Q: The target is the bacterial ribonuclease VapC: MEVSGVCVDTSAYSHLKRGRDTLRLRLEEADSVYVPATVLGELFAGFEQGARRDENALELREFLLQPAVTVVSADENVAERYGKVVQQLRAQGTPIPTNDIWVSAAALETGSRLLSYDSHFEHVPGLIVESP

The starting minibinder is: MEGFFFFLLYKNSKDYLKGLVKMIVFIAKEKGIDPEDLTLEDLKELKEKIDEELKKYFPEEKLKELQKYFNEKSPEEKIKELKKKVIEEYAKQ

The two are predicted to dock like this:
């Protein structure tokens, strides 16, 4: 039904962190902002490689505290969606990285549009991608 | 400038209430506090601290609009409702 929102991937979060105003304004327009657990995993893993781990983790946690922001777990429904996307990509002959499939599944299951700058998502049927 | 992530996604009074609940739950988990043990005065103090932080990001009239849930009727009843929501949200996590 009526609740529509946006889902953000690692590339979108990175652009937001760098101050991309068009993305910020797009997030302000959305009713809900979804963050797949897989994206959190990628971000935390990246923070472990840099010199600013604690600062980066605090910034992410503050973003997650925004009222409209919701983490999307890889629950049974998202996992079932993942399987369907895997089969669709196989049938098309257009493989994408496994984490991008999880992100796609989360966006599809929440009925949201994916905010991303990664072209891999163009291959996922039914996924509406924006790069603001 | 390090403020690049702390734009606030607050559009209306429902966002304000949800943000309060999320921040208080976060604080309770960080400090190992059972939210059932938070007094109504503790909640008022936490809300005041959060409001002081929000003032850094919003004009006074916008902040008043966001806060109208707490300002239009029985404020003490609203703090009791806040406690209930904090307990409920804490239990989900």
């Amino acid at each position: 039904m009526e609740v529509s929102g946006v889902c953000v991937d690692t590339s979108a979060y990175s652009h937001l962190k760098r101050g991309r105003d068009t993305l910020r304004l797009r997030l302000e327009e959305a009713d809900s902002v979804y963050v797949p657990a897989t994206v959190l995993g990628e971000l935390f893993a990246g923070f472990e490689q840099g010199a600013r781990r604690d600062e980066n983790a605090l910034e992410l946690r503050e973003f997650l505290l925004q009222p409209a922001v919701t983490v999307v777990s890889a629950d049974e429904n998202v996992a079932e969606r993942y399987g369907k996307v895997v089969q669709q990509l196989r049938a098309q002959g257009t493989p994408i990285p496994t984490n991008d499939i999880w992100v796609s599944a989360a966006a599809l299951e929440t009925g949201s549009r994916l905010l991303s700058y990664d072209s891999h998502f163009e291959h996922v049927p039914g996924l509406i991608v924006e790069s603001p | 400038m390090e403020g690049f992530f702390f734009f606030l996604l607050y559009k209306n009074s429902k966002d304000y209430l949800k943000g309060l609940v999320k921040m208080i739950v976060f604080i309770a988990k960080e400090k190992g506090i059972d939210p059932e043990d938070l007094t109504l005065e503790d909640l008022k103090e936490l809300k005041e601290k959060i409001d002081e932080e929000l003032k850094k990001y919003f004009p006074e009239e916008k902040l008043k609009e966001l806060q109208k849930y707490f300002n239009e009727k029985s404020p003490e009843e609203k703090i009791k409702e806040l406690k209930k929501k904090v307990i409920e949200e804490y239990a989900k996590q």

A: All structures and outcomes here are a model's predictions, plausible but unverified by measurement.

Q: Take L8Y/D15M/K22M. Binder L8 grazes target Q66, and binder D15 rests on target P67. Binder K22 lies against target L65 and Q66 and hydrogen-bonds to the target backbone at L64, Q66 and V69. True or false: predicted binding changes very little.

A: False; predicted binding deteriorates sharply, leaving no reliable pose. Losing lysine's hydrogen bonds is a plausible cause, though three residues change together. The starting design remains the reference, the best so far.

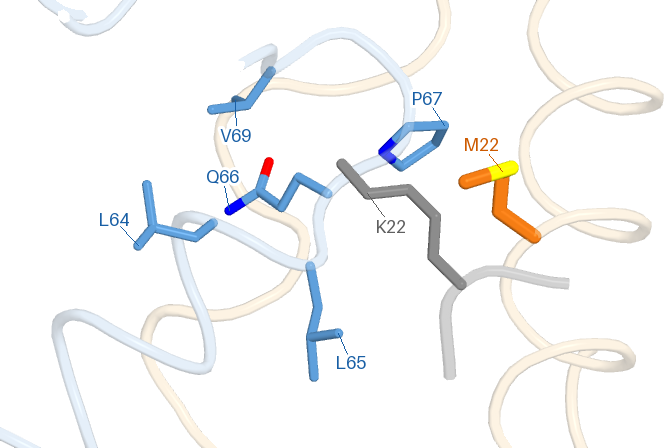
K22M beside target L64, L65, Q66, P67 and V69, with the old side chain gray, the new orange and target residues blue. Throughout, dashed lines are the polar contacts of just the one model drawn; the text follows the consensus of the predictions, so the two can differ.

Q: If the binder carries K22M alone, changing just that backbone-bonding lysine, is stronger binding expected?

A: No, it is expected to weaken, and the pose is uncertain. Methionine has similar reach but cannot donate hydrogen bonds to backbone carbonyls, which probably explains the loss. The lysine stays.

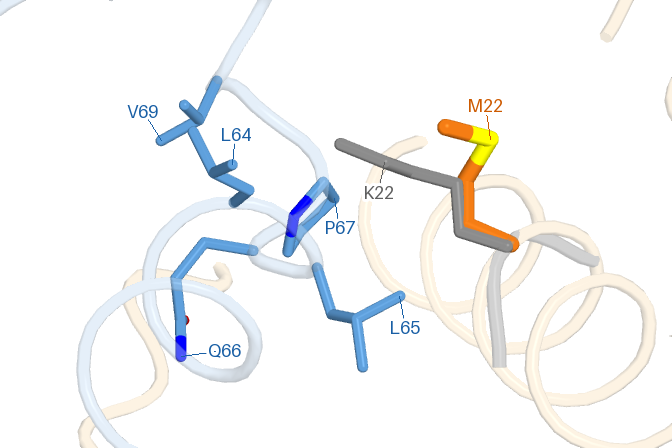
K22M overlaid on the reference pose, with target L64, L65, Q66, P67 and V69.

Q: Binder F6 touches target E59, and binder Y10 touches target P67. Is F6Y/Y10F predicted to be stronger, weaker or unchanged?

A: Much weaker in the model, so it is dropped. One ring gains a hydroxyl and the other loses one, but without a dependable pose, the contacts cannot say which matters.

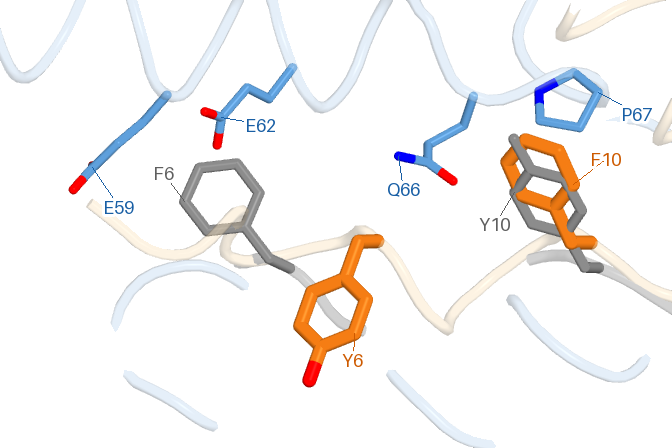
F6Y/Y10F with target E59, E62, Q66 and P67.

Q: Binder F4 leans on target K17, while binder M23 skims target L65. True or false: F4E/M23R makes little predicted difference.

A: False; predicted binding improves, and this becomes the reference. Binder E4 has no lasting target contact, but R23 sits against target L65 and forms a salt bridge with target E62. That charge pair is the likelier source of the gain, although neither mutation appears alone.

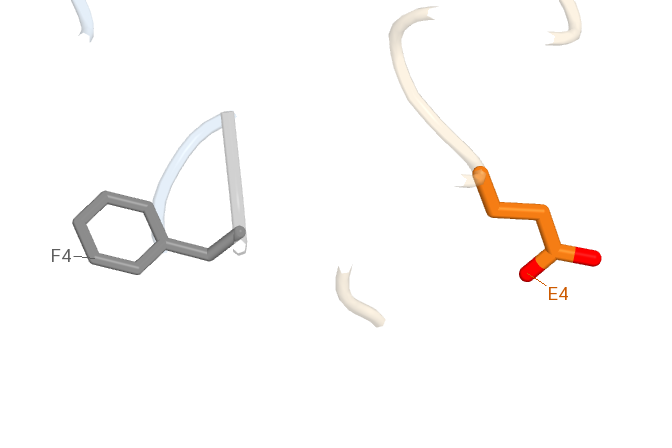
F4E, with the earlier binder overlaid on the variant's pose and no target residue near enough to draw.

Q: Binder F6 now touches target E62, and binder Y10 and D15 touch target P67. Would F6Y/Y10F/D15S strengthen modelled binding?

A: No, modelled binding weakens, and the reference stands. All three positions keep their partners, and binder L9 also reaches target P67, so the contacts don't explain the decline.

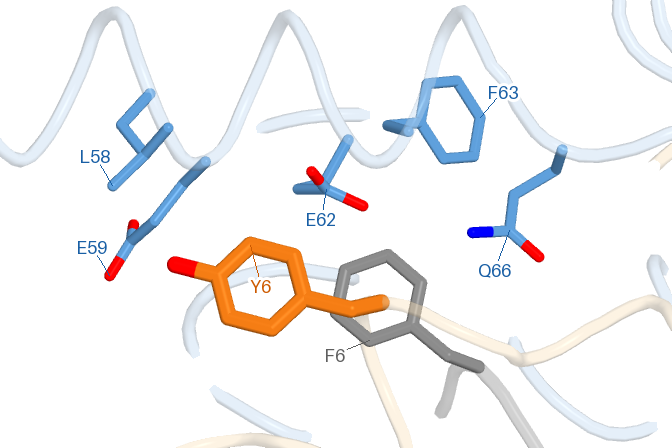
F6Y with target L58, E59, E62, F63 and Q66.

Q: R23V replaces the arginine that pairs with target E62 and rests on target L65. Stronger, weaker or no change?

A: Far weaker, by prediction, with no trustworthy pose. Short, uncharged valine cannot make the salt bridge, which supports the idea that arginine's reach and charge matter here. Binder R23 is kept.

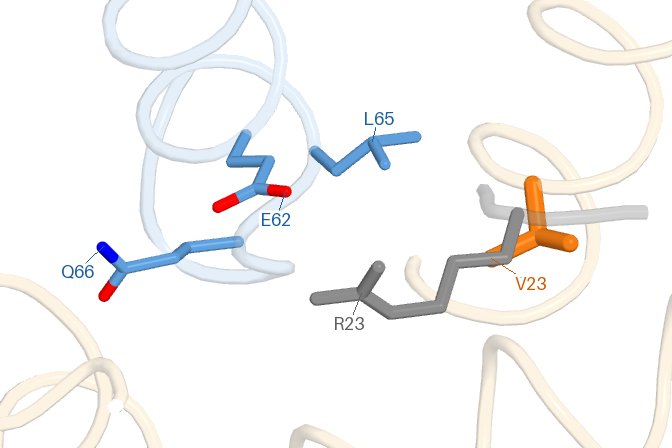
R23V with target E62, L65 and Q66.

Q: Binder L8 now contacts target R24 and E28, binder L9 contacts target Q66, and binder E53 has no stable target partner. True or false: L8I/L9F/E53R hardly alters predicted binding.

A: False; predicted binding improves, and all three are carried forward. Binder R53 adds a salt bridge to target E62. Binder F9 lies against target E28 and makes a backbone hydrogen bond to target Q66, while binder I8 only brushes target E62 and Q66.

Nearby, binder F6 gains target Y13 and L16, binder F5 trades target L16 for E62, and binder K11 loses a hydrogen bond to the target's E28 backbone. Both the charge reversal near an acidic residue and the larger ring could help; their effects aren't separated.

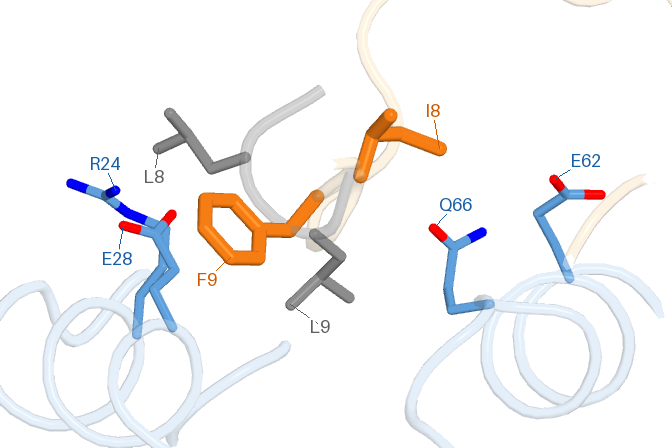
L8I/L9F with target R24, E28, E62 and Q66.

Q: Binder K11 hydrogen-bonds to the target's A30 backbone and pairs with target D31. Binder D15 touches target P67, and binder G19 grazes target L65 and P67. Would K11L/D15Q/G19W be expected to bind more strongly?

A: No, predicted binding falls steeply, no clear pose emerges, and the variant is discarded. Leucine cannot supply lysine's polar bonds, and tryptophan may be too bulky where glycine approaches the target.

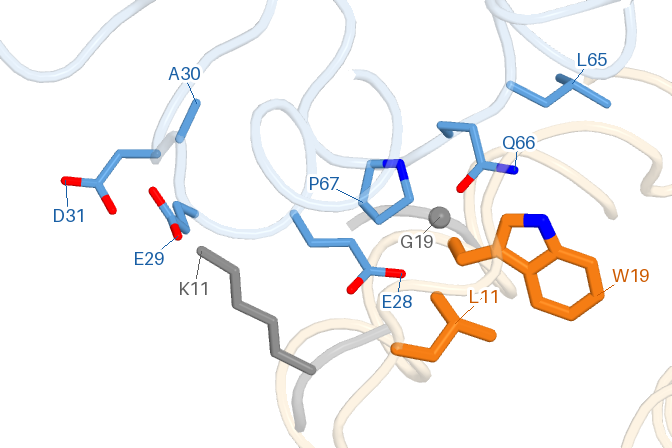
K11L/G19W with target E28, E29, A30, D31, L65, Q66 and P67.

Q: Binder I79, in the fifth helix, makes no consistent target contact. Where does I79L fall: stronger, weaker or unchanged?

A: Stronger in the prediction, making it the reference. Leucine makes no consistent contact either, so the interface offers no explanation.

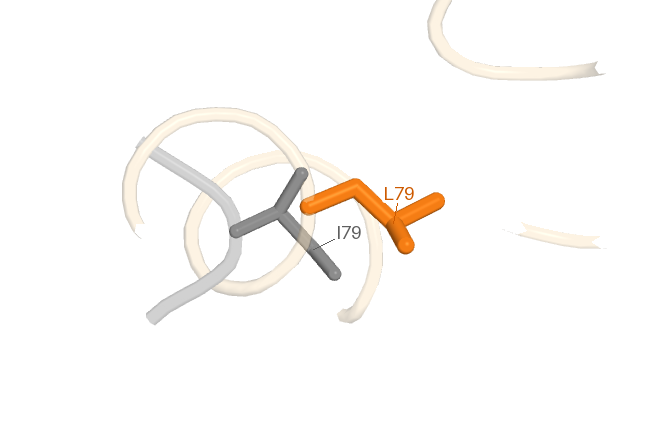
I79L, with no target residue near enough to draw.

Q: D15V/R23Y changes the aspartate on target P67 and the arginine on target E62 and L65. True or false: computed binding barely moves.

A: False; computed binding deteriorates greatly, without a reliable pose, and neither mutation is kept. Tyrosine, like valine earlier at binder position 23, lacks the positive charge for target E62. That fits both losses, though D15V may contribute.

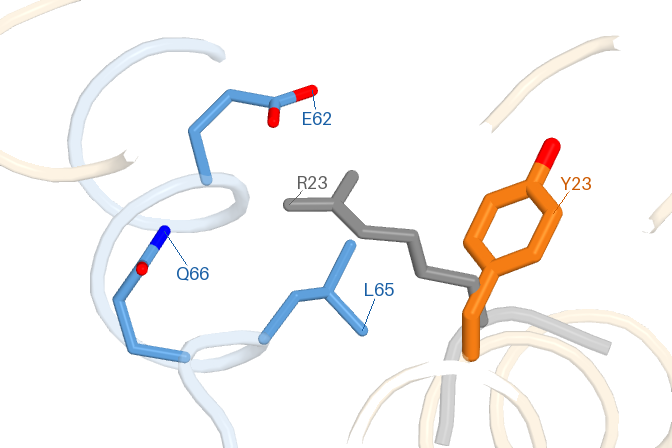
R23Y with target E62, L65 and Q66.

Q: Binder F6 contacts target Y13, L16, K17 and F63. Binder F7 contacts target L16, R24, L27, E28, F63 and Q66, and binder K22 still grips the target backbone. Would F6L/F7M/K22Y improve predicted binding?

A: No, it is predicted to weaken severely, and the reference holds. The model cannot place the binder with confidence. Removing lysine's hydrogen-bond network is again a suspect, but losing two rings may also cost hydrophobic packing.

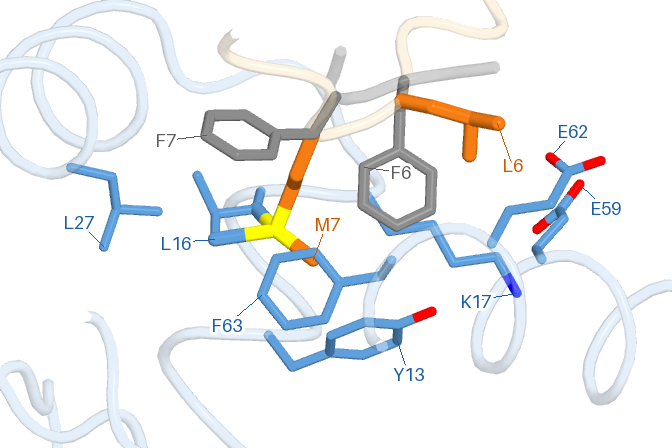
F6L/F7M with target Y13, L16, K17, L27, E59, E62 and F63.

Q: Binder F5 touches target E59, E62 and F63; binder F9 meets target E28 and Q66; binder Y10 rests on target P67. Is F5Y/F9D/Y10K stronger, weaker or unchanged?

A: Predicted to be much weaker, with no settled pose, so it is set aside. Aspartate could be repelled by target E28, and two aromatic surfaces disappear, but no single mutation can be blamed.

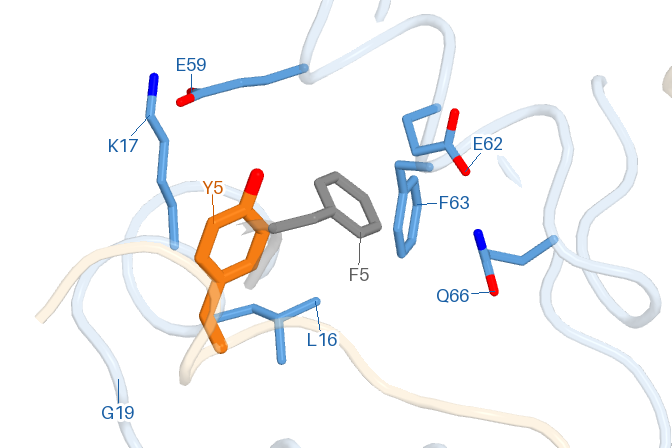
F5Y overlaid on the reference pose, with target L16, K17, G19, E59, E62, F63 and Q66.

Q: K11Y replaces the loop lysine bonded to the target's A30 backbone and D31. True or false: the predicted effect is small.

A: False; predicted binding drops sharply and the pose becomes uncertain, so lysine stays. Both leucine and tyrosine here accompany large losses, suggesting that this target loop favors a flexible, positively charged hydrogen-bond donor.

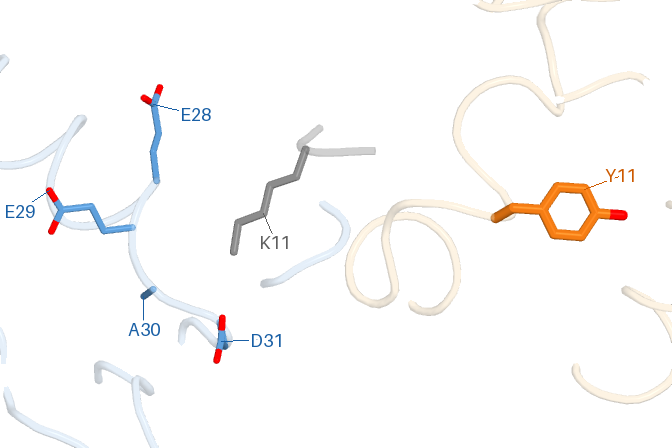
K11Y overlaid on the reference pose, with target E28, E29, A30 and D31.

Q: Binder F7 lies against target L16, R24, L27, E28, F63 and Q66, whereas binder L46 and P75 have no regular target contact. Would F7R/L46F/P75Y bind more strongly in the model?

A: Yes, modelled binding strengthens, and this becomes the reference. The pose shifts: binder R7 only grazes target E28, and binder F46 and Y75 still lack target partners. Binder M1 reaches target K17 and binder F5 exchanges target E59 for L16, while binder F6 loses target Y13 and L16. Binder E2 also nears the like-charged target E62. The new seating may fit better overall, but the contacts give no clear reason.

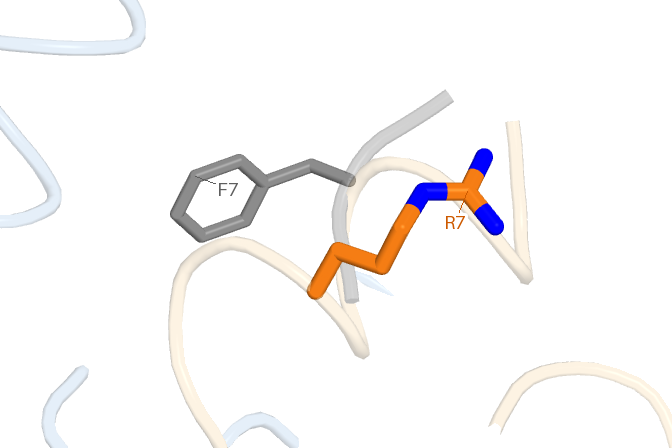
F7R, with the earlier binder overlaid on the variant's pose and no target residue near enough to draw.

Q: Binder E4 now lies against target R24 and forms a salt bridge with it. How does E4F sort: stronger, weaker or no change?

A: Essentially no predicted change, so glutamate stays. Binder F4 contacts target L16 and R24, while binder F5 loses target L16. The new packing may simply offset what is given up.

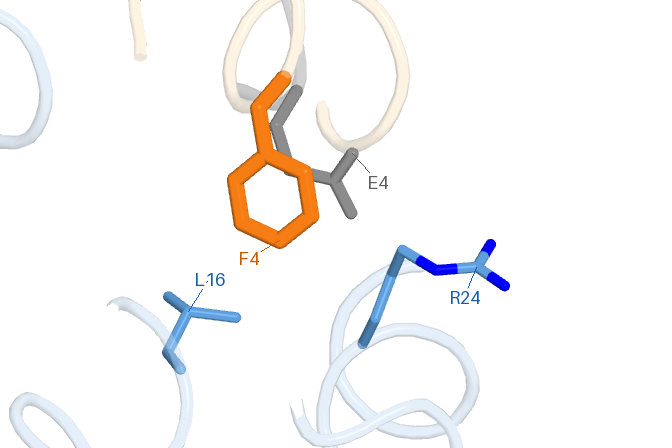
E4F with target L16 and R24.

Q: Binder F5 sits among target L16, E62, F63 and Q66, and binder Y10 remains on target P67. True or false: F5S/Y10F leaves predicted binding much the same.

A: False; predicted binding is far poorer, and the variant is rejected. Binder S5 hydrogen-bonds to the target's K17 backbone, and binder F10 retains target P67. Binder R7 pairs with target E28 but nears the like-charged target R24, while binder M1 and F9 lose target K17 and A68, respectively. Serine probably cannot replace the ring's packing, although every variant containing Y10F also fares worse.

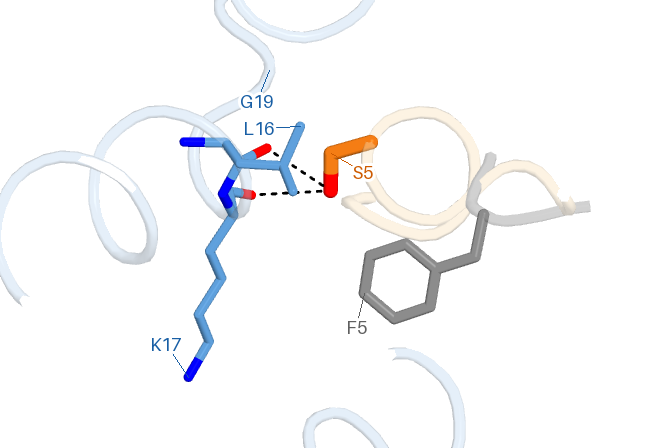
F5S, with the earlier binder overlaid on the variant's pose, beside target L16, K17 and G19.

Q: Which design comes out best overall?

A: The one carrying F4E/F7R/L8I/L9F/M23R/L46F/E53R/P75Y/I79L. It is predicted to bind far better than the start, with a confidently modelled interface: MEGEFFRIFYKNSKDYLKGLVKRIVFIAKEKGIDPEDLTLEDLKEFKEKIDERLKKYFPEEKLKELQKYFNEKSYEEKLKELKKKVIEEYAKQ

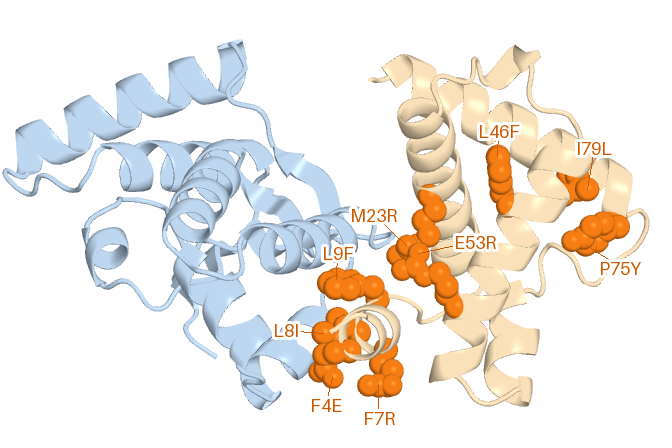
The final complex, with the target pale blue, the binder pale orange and side chains that differ from the start as orange spheres.

Q: What does this target want from a binder?

A: The predictions favor long, positive side chains at specific sites. Binder K22 bonds to the target backbone at L64, Q66 and V69, binder K11 does so at target E28 and A30, and binder R23 pairs with target E62. Single mutations support all three. Binder R53 also pairs with target E62, though its contribution is never isolated.

They also favor hydrophobic packing, on less direct evidence: binder F5 on target L16 and F63, binder I8 on target L27, binder F9 among target V33, F63 and V69, binder Y10 on target P67, and binder F26 on target L65. Binder position 4 accepts either glutamate or phenylalanine.

The predictions argue against uncharged replacements at binder positions 11, 22 and 23 and, more tentatively, against small or charged residues in place of the binder's rings at 5, 9 and 10.